Mutating a minibinder against a bacterial DUF4288 domain-containing protein

The target is a bacterial DUF4288 domain-containing protein.

Target sequence: MNQEVLMPWFAASAIMFVKYKDGKQNGYPVWENVHLIEATTPEEAEQKAIKRAKEDEGDSSGSFVWNDRPATWMFAGIRKILAVSHPDLNGTQFDGAEVTFSEFEVTTEADLNALVNGEDVRILYCAD

Starting binder: REEIILSRDDYPESSQNAERSPDGSSFRTRFRSEDGEPFELEYRDGELILRELDDSTPLFPRR

Folding the sequences together gives this model.
């Protein structure tokens, strides 16, 4: 009856990684960006998250550097979509907003693919 | 650096403004919307709960 007042929300985990332009990819710096997405279905939420994350790809017009090497941000995939409980949330302005993130590394391209596919994966986490 | 195994249900460590369990099975983060209203996103028992906070609520509870 009043479903238009109660909008579904999802948290989508977009995996971004640093691709070095010299082709010598000795490891993959990764950010997992968690976005809040307003959508009617998880499928819609995934498509919105993919679109948003692809807009984050880039190299700042060629000036982006990571570890002193020219690089670009690349979207690897959506690792996770989870419905969010929000009983009193109306008319807010954070569709697509990044609400938290994690920074870590994976060692190989196979590890990056495992991460995106939701498989158990070894990650390198900076404790210090 | 530490090496850990990340499983599908885990969230890796978030920003310094979040509380998390060591195994990534729970976390709580607080943030503000673009118009400045405070919110909390909590992950526990495989569920995410988003709630609006009172402006007087501390960003992180005492631990």
């Amino acid at each position: 009856m009043n479903q238009e007042v109660l909008m579904p929300w999802f948290a989508a985990s977009a995996i971004m990684f640093v691709k070095y332009k010299d082709g010598k990819q000795n490891g993959y710096p990764v950010w997992e960006n968690v976005h809040l997405i307003e959508a009617t279905t998880p499928e819609e939420a995934e498509q919105k998250a993919i679109k948003r994350a692809k807009e984050d790809e880039g190299d700042s017009s060629g000036s982006f550097v990571w570890n002193d090497r020219p690089a670009t941000w690349m979207f690897a995939g959506i690792r996770k979509i989870l419905a969010v409980s929000h009983p009193d949330l109306n008319g807010t302005q954070f569709d697509g907003a990044e609400v938290t993130f994690s920074e870590f590394e994976v060692t190989t391209e196979a590890d990056l693919n495992a991460l995106v596919n939701g498989e158990d994966v070894r990650i390198l986490y900076c404790a210090d | 650096r530490e090496e850990i195994i990340l499983s599908r249900d885990d969230y890796p460590e978030s920003s310094q403004n979040a509380e998390r369990s060591p195994d990534g099975s729970s976390f709580r983060t607080r943030f503000r919307s673009e118009d400045g209203e405070p919110f909390e996103l909590e992950y526990r028992d495989g569920e995410l709960i988003l709630r609006e906070l009172d402006d007087s609520t501390p960003l992180f509870p005492r631990r």

All structures and outcomes here were predicted by computation, and none was measured.

The first mutant was S14M/F31W/E37R. In the starting binder, Ser14 grazed target Phe101 and Ser102, Phe31 lay against target Leu36 and Val99, and Glu37 had no steady partner. As far as predicted binding goes, the combination was beneficial, and it became the current lead. Met14 rested on target Thr100, Trp31 kept the phenylalanine's partners, and Arg37 brushed target Thr92. The larger side chains may have buried more surface, though no single substitution can take the credit.

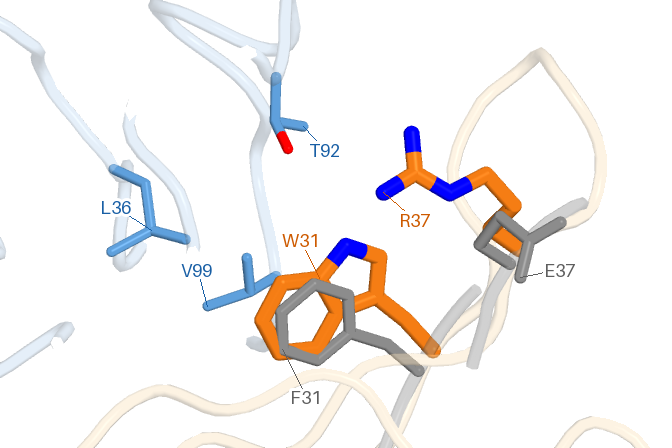
F31W and E37R with target Leu36, Thr92 and Val99, showing old side chains in gray, new ones in orange and target residues in blue. In every panel, a dashed line is a polar contact in that particular model; the text counts only contacts that most of the models share.

Next came I5S/N17Y. On the binder's first strand, Ile5 lay across target Asp120, Val121 and Arg122, while loop residue Asn17 hydrogen bonded to target Thr100 and the Val99 backbone. The change hurt predicted binding badly, leaving no reliable docking. Serine offers little packing surface, and tyrosine may have been too large for the asparagine's hydrogen bonds.

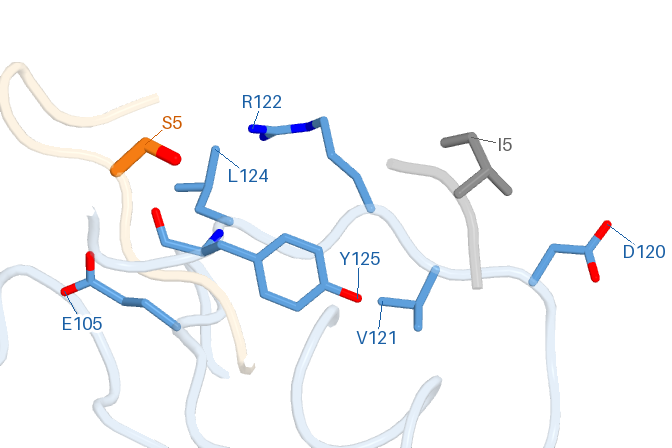
I5S with target Asp120, Val121 and Arg122.

R8A/D9P/P12E altered the loop after that strand. The backbones of Arg8 and Asp9 bonded to target Lys80, and Arg8 also reached target Asn117 and Gly118. Pro12 sat against target Glu32, Ser102, Phe104 and Tyr125. The short version: much worse predicted binding. No trustworthy complex emerged. Proline at 9 could have distorted the loop, and glutamate at 12 could have been repelled by target Glu32.

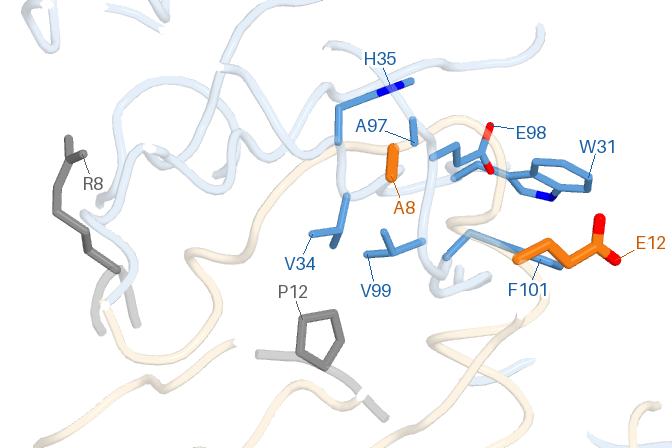
R8A and P12E with target Trp31, Val34 and Phe101.

In I4S/Q16M/F39Q, the outgoing Ile4 had paired backbones with target Ile123 and leaned on it and Tyr125. Gln16 touched target Thr100 and Phe101, and Phe39, on the third strand, covered target Leu89, Thr92 and Phe94. For binding, these substitutions were predicted to be strongly detrimental. The binder's placement became uncertain, plausibly because polar groups now faced two separate hydrophobic patches.

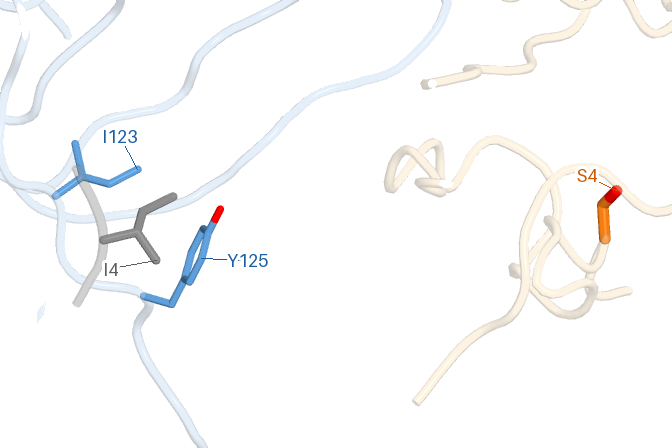
I4S with target Ile123 and Tyr125.

I5V/E13V trimmed Ile5, which lay over target Asp120 to Arg122, and replaced Glu13, which touched target Tyr125 and made backbone hydrogen bonds to it and Ser102. The change was neutral for predicted binding and was not kept. Val5 still met target Asp120 and Arg122, and Val13 held only the Ser102 bond. Valine suits a strand, and the glutamate's charge was apparently dispensable.

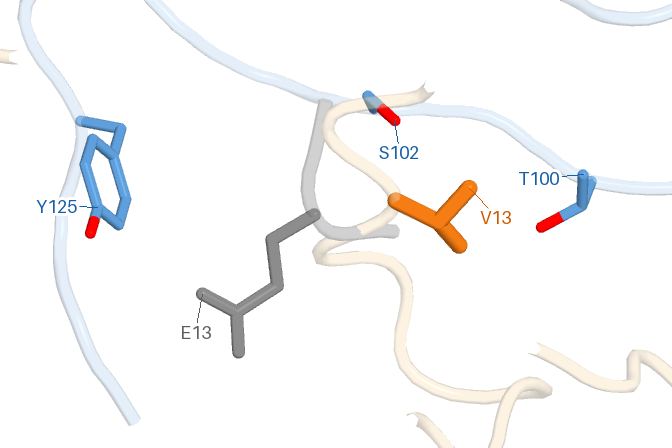
E13V with target Thr100, Ser102 and Tyr125.

I5T/M14P/S15A revisited Ile5 on the same target stretch, along with Met14, which rested on target Thr100, and Ser15, which paired with target Phe101 and bonded to the Glu103 backbone. The short version: no expected change in binding, so the current lead stayed. Thr5 and Pro14 made only glancing contact, while Ala15 kept the Phe101 pairing. Backbone bonds may have mattered more here than side chains.

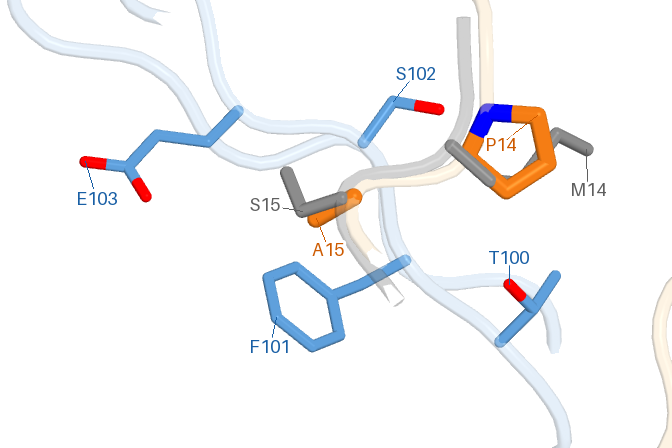
M14P and S15A with target Thr100, Phe101, Ser102 and Glu103.

E2F/R8Q/W31V was spread across the interface. Glu2 had paired with target Tyr125, Arg8 had met target Lys80, Asn117 and Gly118, and Trp31, on the second strand, had covered target Leu36 and Val99. In terms of computed binding, this was severely detrimental, with no dependable pose. Valine may have been too short to replace the aromatic ring, but this was also the second large drop involving Arg8.

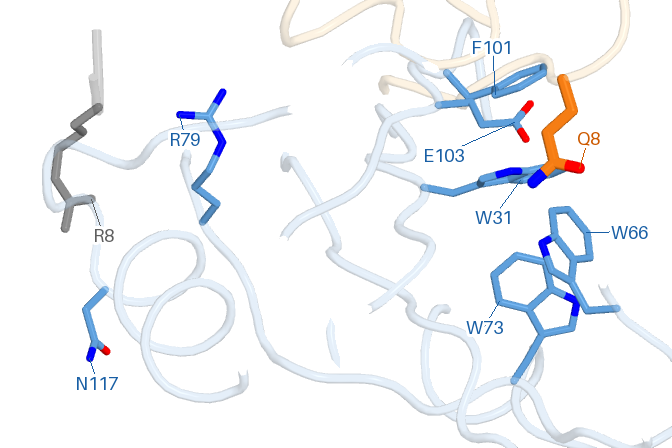
R8Q with target Arg79, Phe101 and Asn117.

S15L/L48T/E52D reached into the fourth strand, where Leu48 nestled against target Leu82 and Val84 and paired backbones with Ser85. Glu52 had no lasting contact, and Ser15 lay along target Phe101. The change greatly hurt predicted binding, and the complex could not be modelled with confidence. Threonine probably covered the hydrophobic patch poorly, and leucine may have crowded the loop at 15.

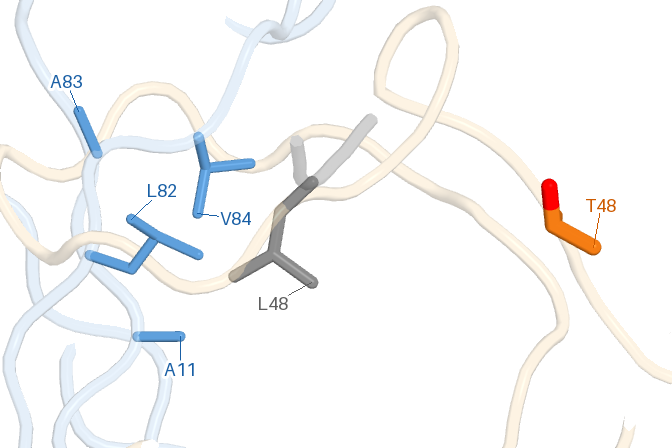
L48T with target Leu82, Ala83 and Val84.

E3Q/I4F/N17K replaced Glu3, which formed a salt bridge with target Arg122, Ile4, which sat on target Ile123 and Tyr125, and Asn17, which bonded to target Val99 and Thr100. The short version: binding was predicted to be far weaker. No convincing arrangement was found. Glutamine cannot make the salt bridge, and the bigger residues at 4 and 17 may not have fitted.

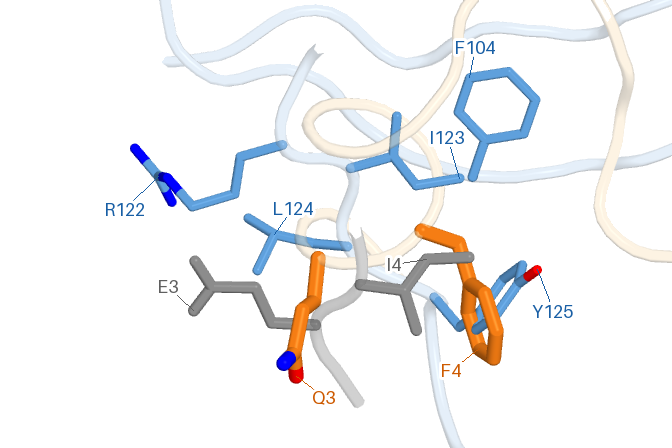
E3Q and I4F with target Arg122, Ile123 and Tyr125.

R8H/T29I/R62T removed two arginines: Arg8, beside target Lys80, Asn117 and Gly118, and Arg62, which had no steady partner. Thr29 had touched target Thr100 and bonded to the Val99 backbone. Where predicted binding is concerned, the set was highly detrimental and gave no clear docking. Isoleucine lacks threonine's hydroxyl, and histidine lacks arginine's reach, so either could have cost a hydrogen bond.

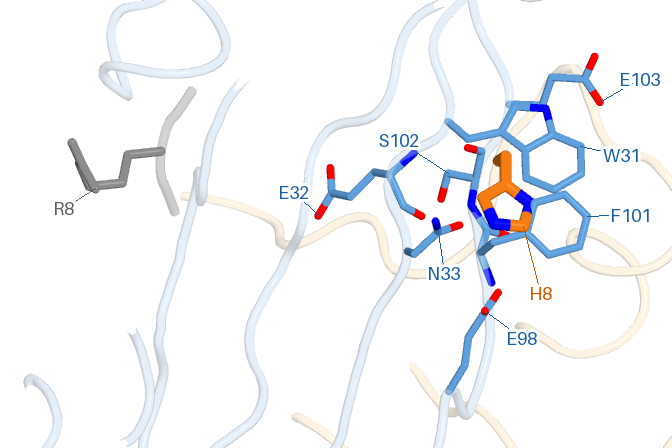
R8H with target Trp31, Glu32 and Phe101.

L6V/R37V/L50Y changed Leu6, which lay against target Arg79 and Ile123 and paired with Val121, and Arg37, which skimmed target Thr92. Leu50 had sat among target Leu36, Val84, Leu89 and Phe94. The change hurt predicted binding sharply, and the binder had no well-defined position. Tyrosine was perhaps too bulky and polar for that pocket, while valine at 6 may have fallen short of its partners.

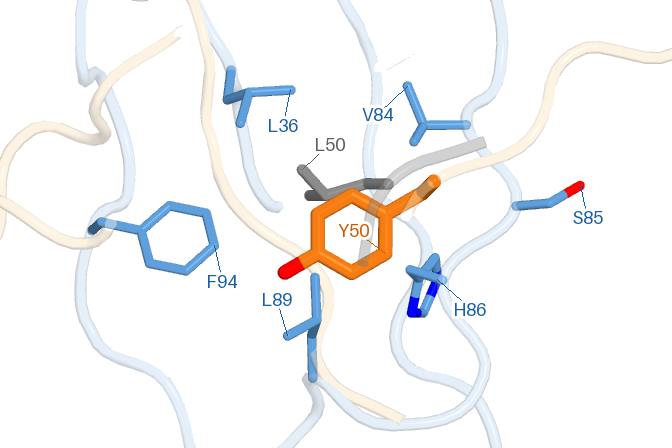
L50Y with target Leu36, Val84, Leu89 and Phe94.

D10Q/E13P returned to the first loop. The Asp10 backbone had bonded to target Arg79 and Lys80, and Glu13 to target Ser102 and Tyr125. The short version: better predicted binding, making this the current lead. Gln10 kept the Arg79 bond, and Pro13 kept the Ser102 bond while resting on Tyr125. Several hydrogen bonds disappeared, so contacts do not explain the gain. A stiffer loop or less negative charge near an acidic target might.

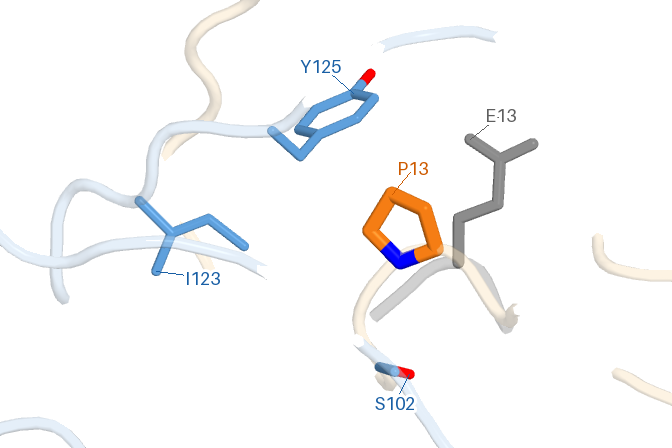
E13P with target Ser102, Ile123 and Tyr125.

Q16G/W31F/S56D replaced Gln16, which leaned on target Phe101, Trp31, now against target Leu36, Phe94 and Val99, and Ser56, which had no regular contact. As far as modelled binding goes, it was neutral and was not carried forward. Gly16 lost its contact and Asp56 found none, but Phe31 reached the same residues as tryptophan. Either aromatic seemed adequate there.

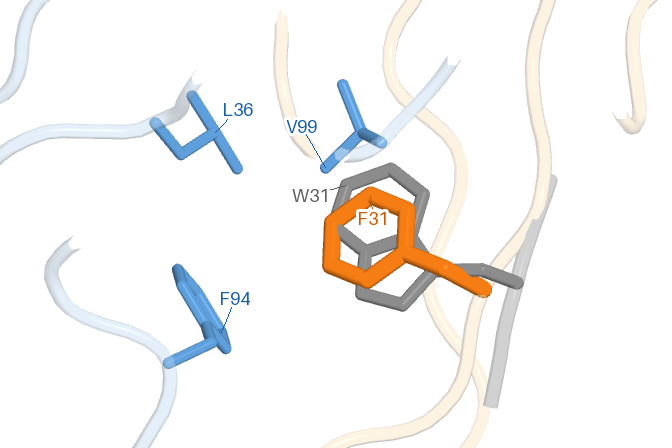
W31F with target Leu36, Phe94 and Val99.

P12L/S15A changed Pro12, which fitted against target Glu32, Ser102 and Phe104, and Ser15, which paired with target Phe101. The change hurt predicted binding severely, with no credible bound pose. Contacts offer little explanation, since Ala15 had been tolerated in an earlier background. The loop's shape may have depended on several residues together.

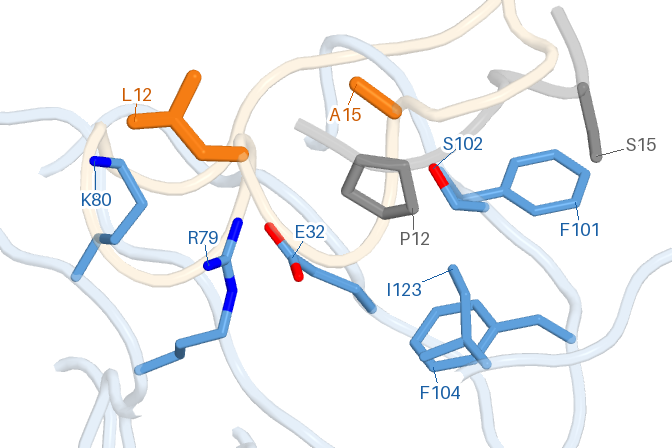
P12L and S15A with target Glu32, Phe101, Ser102 and Phe104.

Y11F/S15A/Q16G altered Tyr11, which lay on target Val34 and Lys80, plus Ser15 and Gln16, both against target Phe101. The short version: binding was expected to be much poorer. Again the docking was unreliable. S15A and Q16G had each appeared in a neutral mutant, so the missing tyrosine hydroxyl is one suspect, and the combined loss of polar groups from this loop is another.

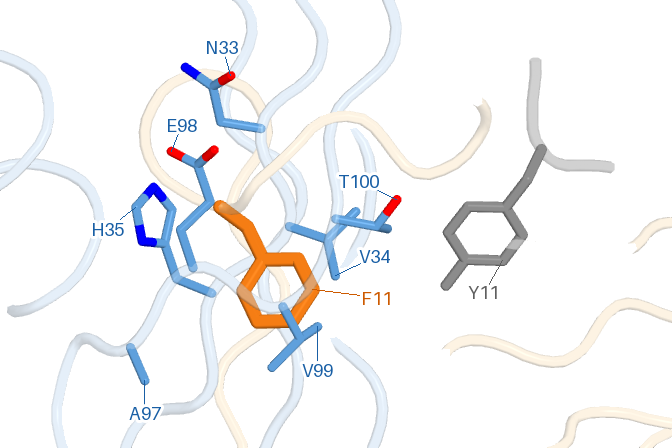
Y11F with target Asn33, Val34 and His35.

P12L/G46K/I49T again replaced Pro12, seated against target Glu32, Ser102 and Phe104. Gly46 had no steady contact, and Ile49 only brushed target Val84 and Ser85. For predicted binding, the combination was beneficial, and it took over as the current lead. Leu12 kept the backbone bond to target Ser102 and leaned on Tyr125, Lys46 grazed target Leu82, and Thr49 remained peripheral. The loop also resettled: Leu6 reached target Phe104, Met14 paired with target Phe101, and Ser15 bonded to target Asp128. That rearrangement may have helped. The contrast with P12L/S15A suggests that the effect of Leu12 depended on the accompanying substitutions.

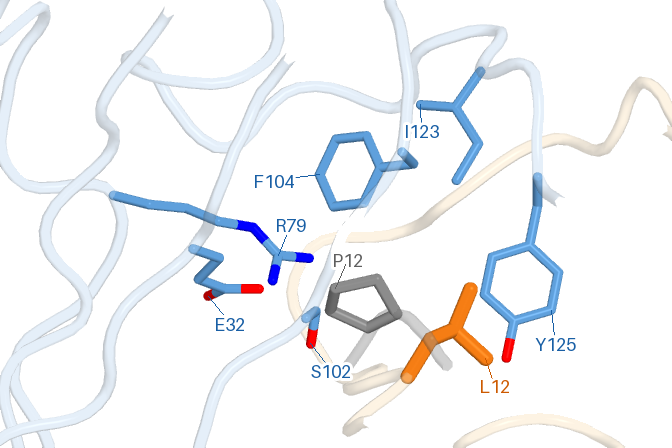
P12L with target Glu32, Ser102, Phe104 and Tyr125.

S15A/L48A shortened Ser15, now bonded to target Asp128, and Leu48, still against target Leu82, Val84 and Ser85. The change hurt predicted binding a great deal. The binder shifted, neither alanine held a steady contact, and Tyr11 came away from target Val34. Losing both a hydroxyl and a hydrophobic anchor probably loosened separate parts of the interface.

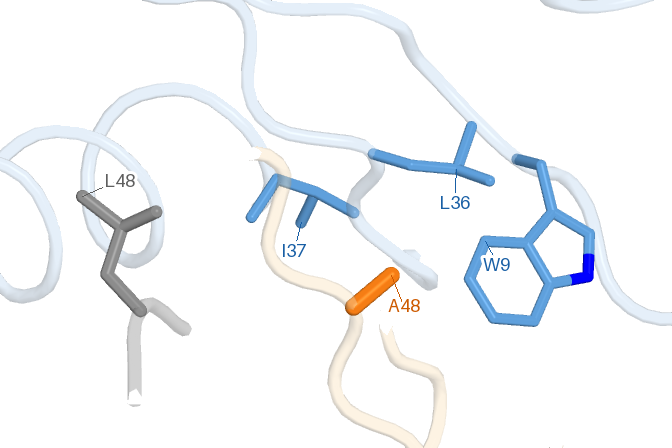
L48A with target Trp9, Leu36 and Ile37.

L48R/L50F/R63L replaced both fourth-strand leucines, which between them covered target Leu82, Val84, His86, Leu89 and Phe94. The binder's terminal Arg63 had lain on target Trp31 and Phe101 and formed a salt bridge with Glu98. The short version: far worse computed binding. The modelled placement was doubtful. Arginine brought charge to a greasy patch, phenylalanine may have overfilled the pocket, and leucine could not pair with the glutamate.

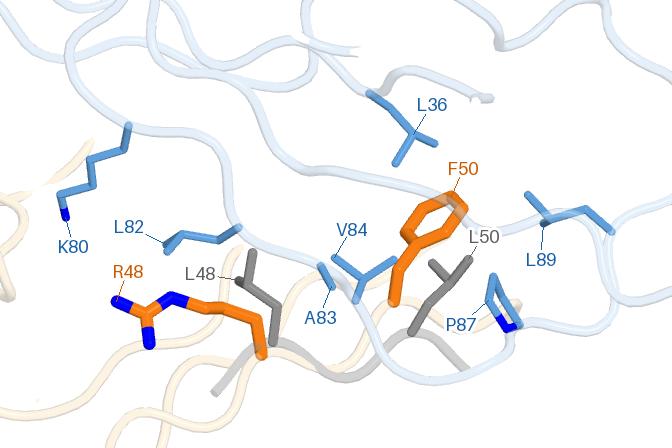
L48R and L50F with target Leu36, Leu82, Val84 and Leu89.

E2Y/L12Q/S15D changed Glu2, whose backbone paired with target Tyr125, Leu12, which leaned on that tyrosine, and Ser15, bonded to target Asp128. As far as predicted binding goes, it was very detrimental. Tyr2 added packing on target Tyr125 and Ala127, but Gln12 lost the Tyr125 contact, and Asp15 lay by target Thr100 and Phe101 instead of Asp128. Binder Asp9 also lost its salt bridge to target Lys80. Repulsion between Asp15 and target Asp128 may have displaced the loop.

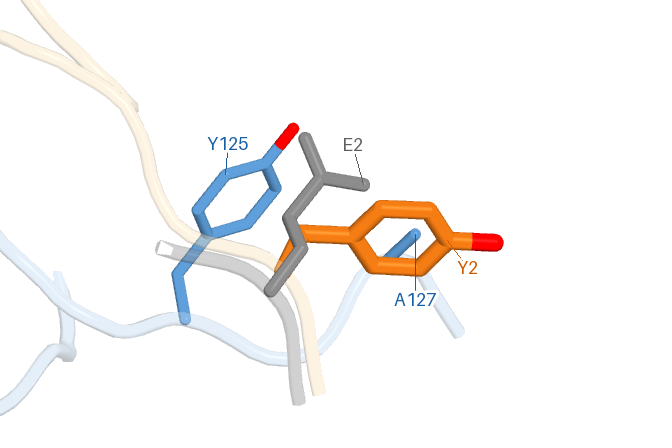
E2Y with target Tyr125 and Ala127.

The best design overall came from the P12L/G46K/I49T mutant and carried D10Q/P12L/E13P/S14M/F31W/E37R/G46K/I49T relative to the start. It was predicted to bind far better than the starting binder, with a confidently modelled interface.

Final binder: REEIILSRDQYLPMSQNAERSPDGSSFRTRWRSEDGRPFELEYRDKELTLRELDDSTPLFPRR

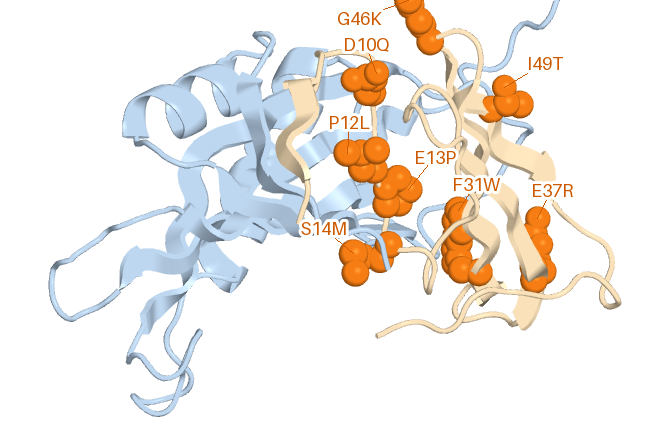
The whole final complex, with the target pale blue, the binder pale orange and the side chains that differ from the start as orange spheres.

Since every mutant combined substitutions, preferences at single positions are inferences. The predictions favor a binder that pairs backbones with the target at two sites: the first strand along target Val121 to Tyr125, and the fourth at target Ser85. On the first strand, they favor Glu3 opposite target Arg122, with the aliphatic Ile4 and Leu6 against target Ile123. Position 5 accepted valine or threonine.

Over the hydrophobic surface of target Leu36, Leu82, Val84, Leu89, Phe94 and Val99, they favor leucines at binder positions 48 and 50, phenylalanine at 39, and tryptophan or phenylalanine at 31. In the long loop, the favored set was Arg8, Asp9 near target Lys80, Tyr11 on target Val34, leucine or proline at 12, Pro13, and Ser15 within reach of target Asp128. Asn17 and Thr29 near target Val99 and Thr100, and Arg63 by target Glu98, also look worth keeping.

The predictions argue against small, polar or charged residues on the hydrophobic anchors, aromatic rings at 4 or 50, replacing Arg8, and an acid at 15. They also favor judging loop substitutions in combination, because the same one could fare very differently as its neighbors changed.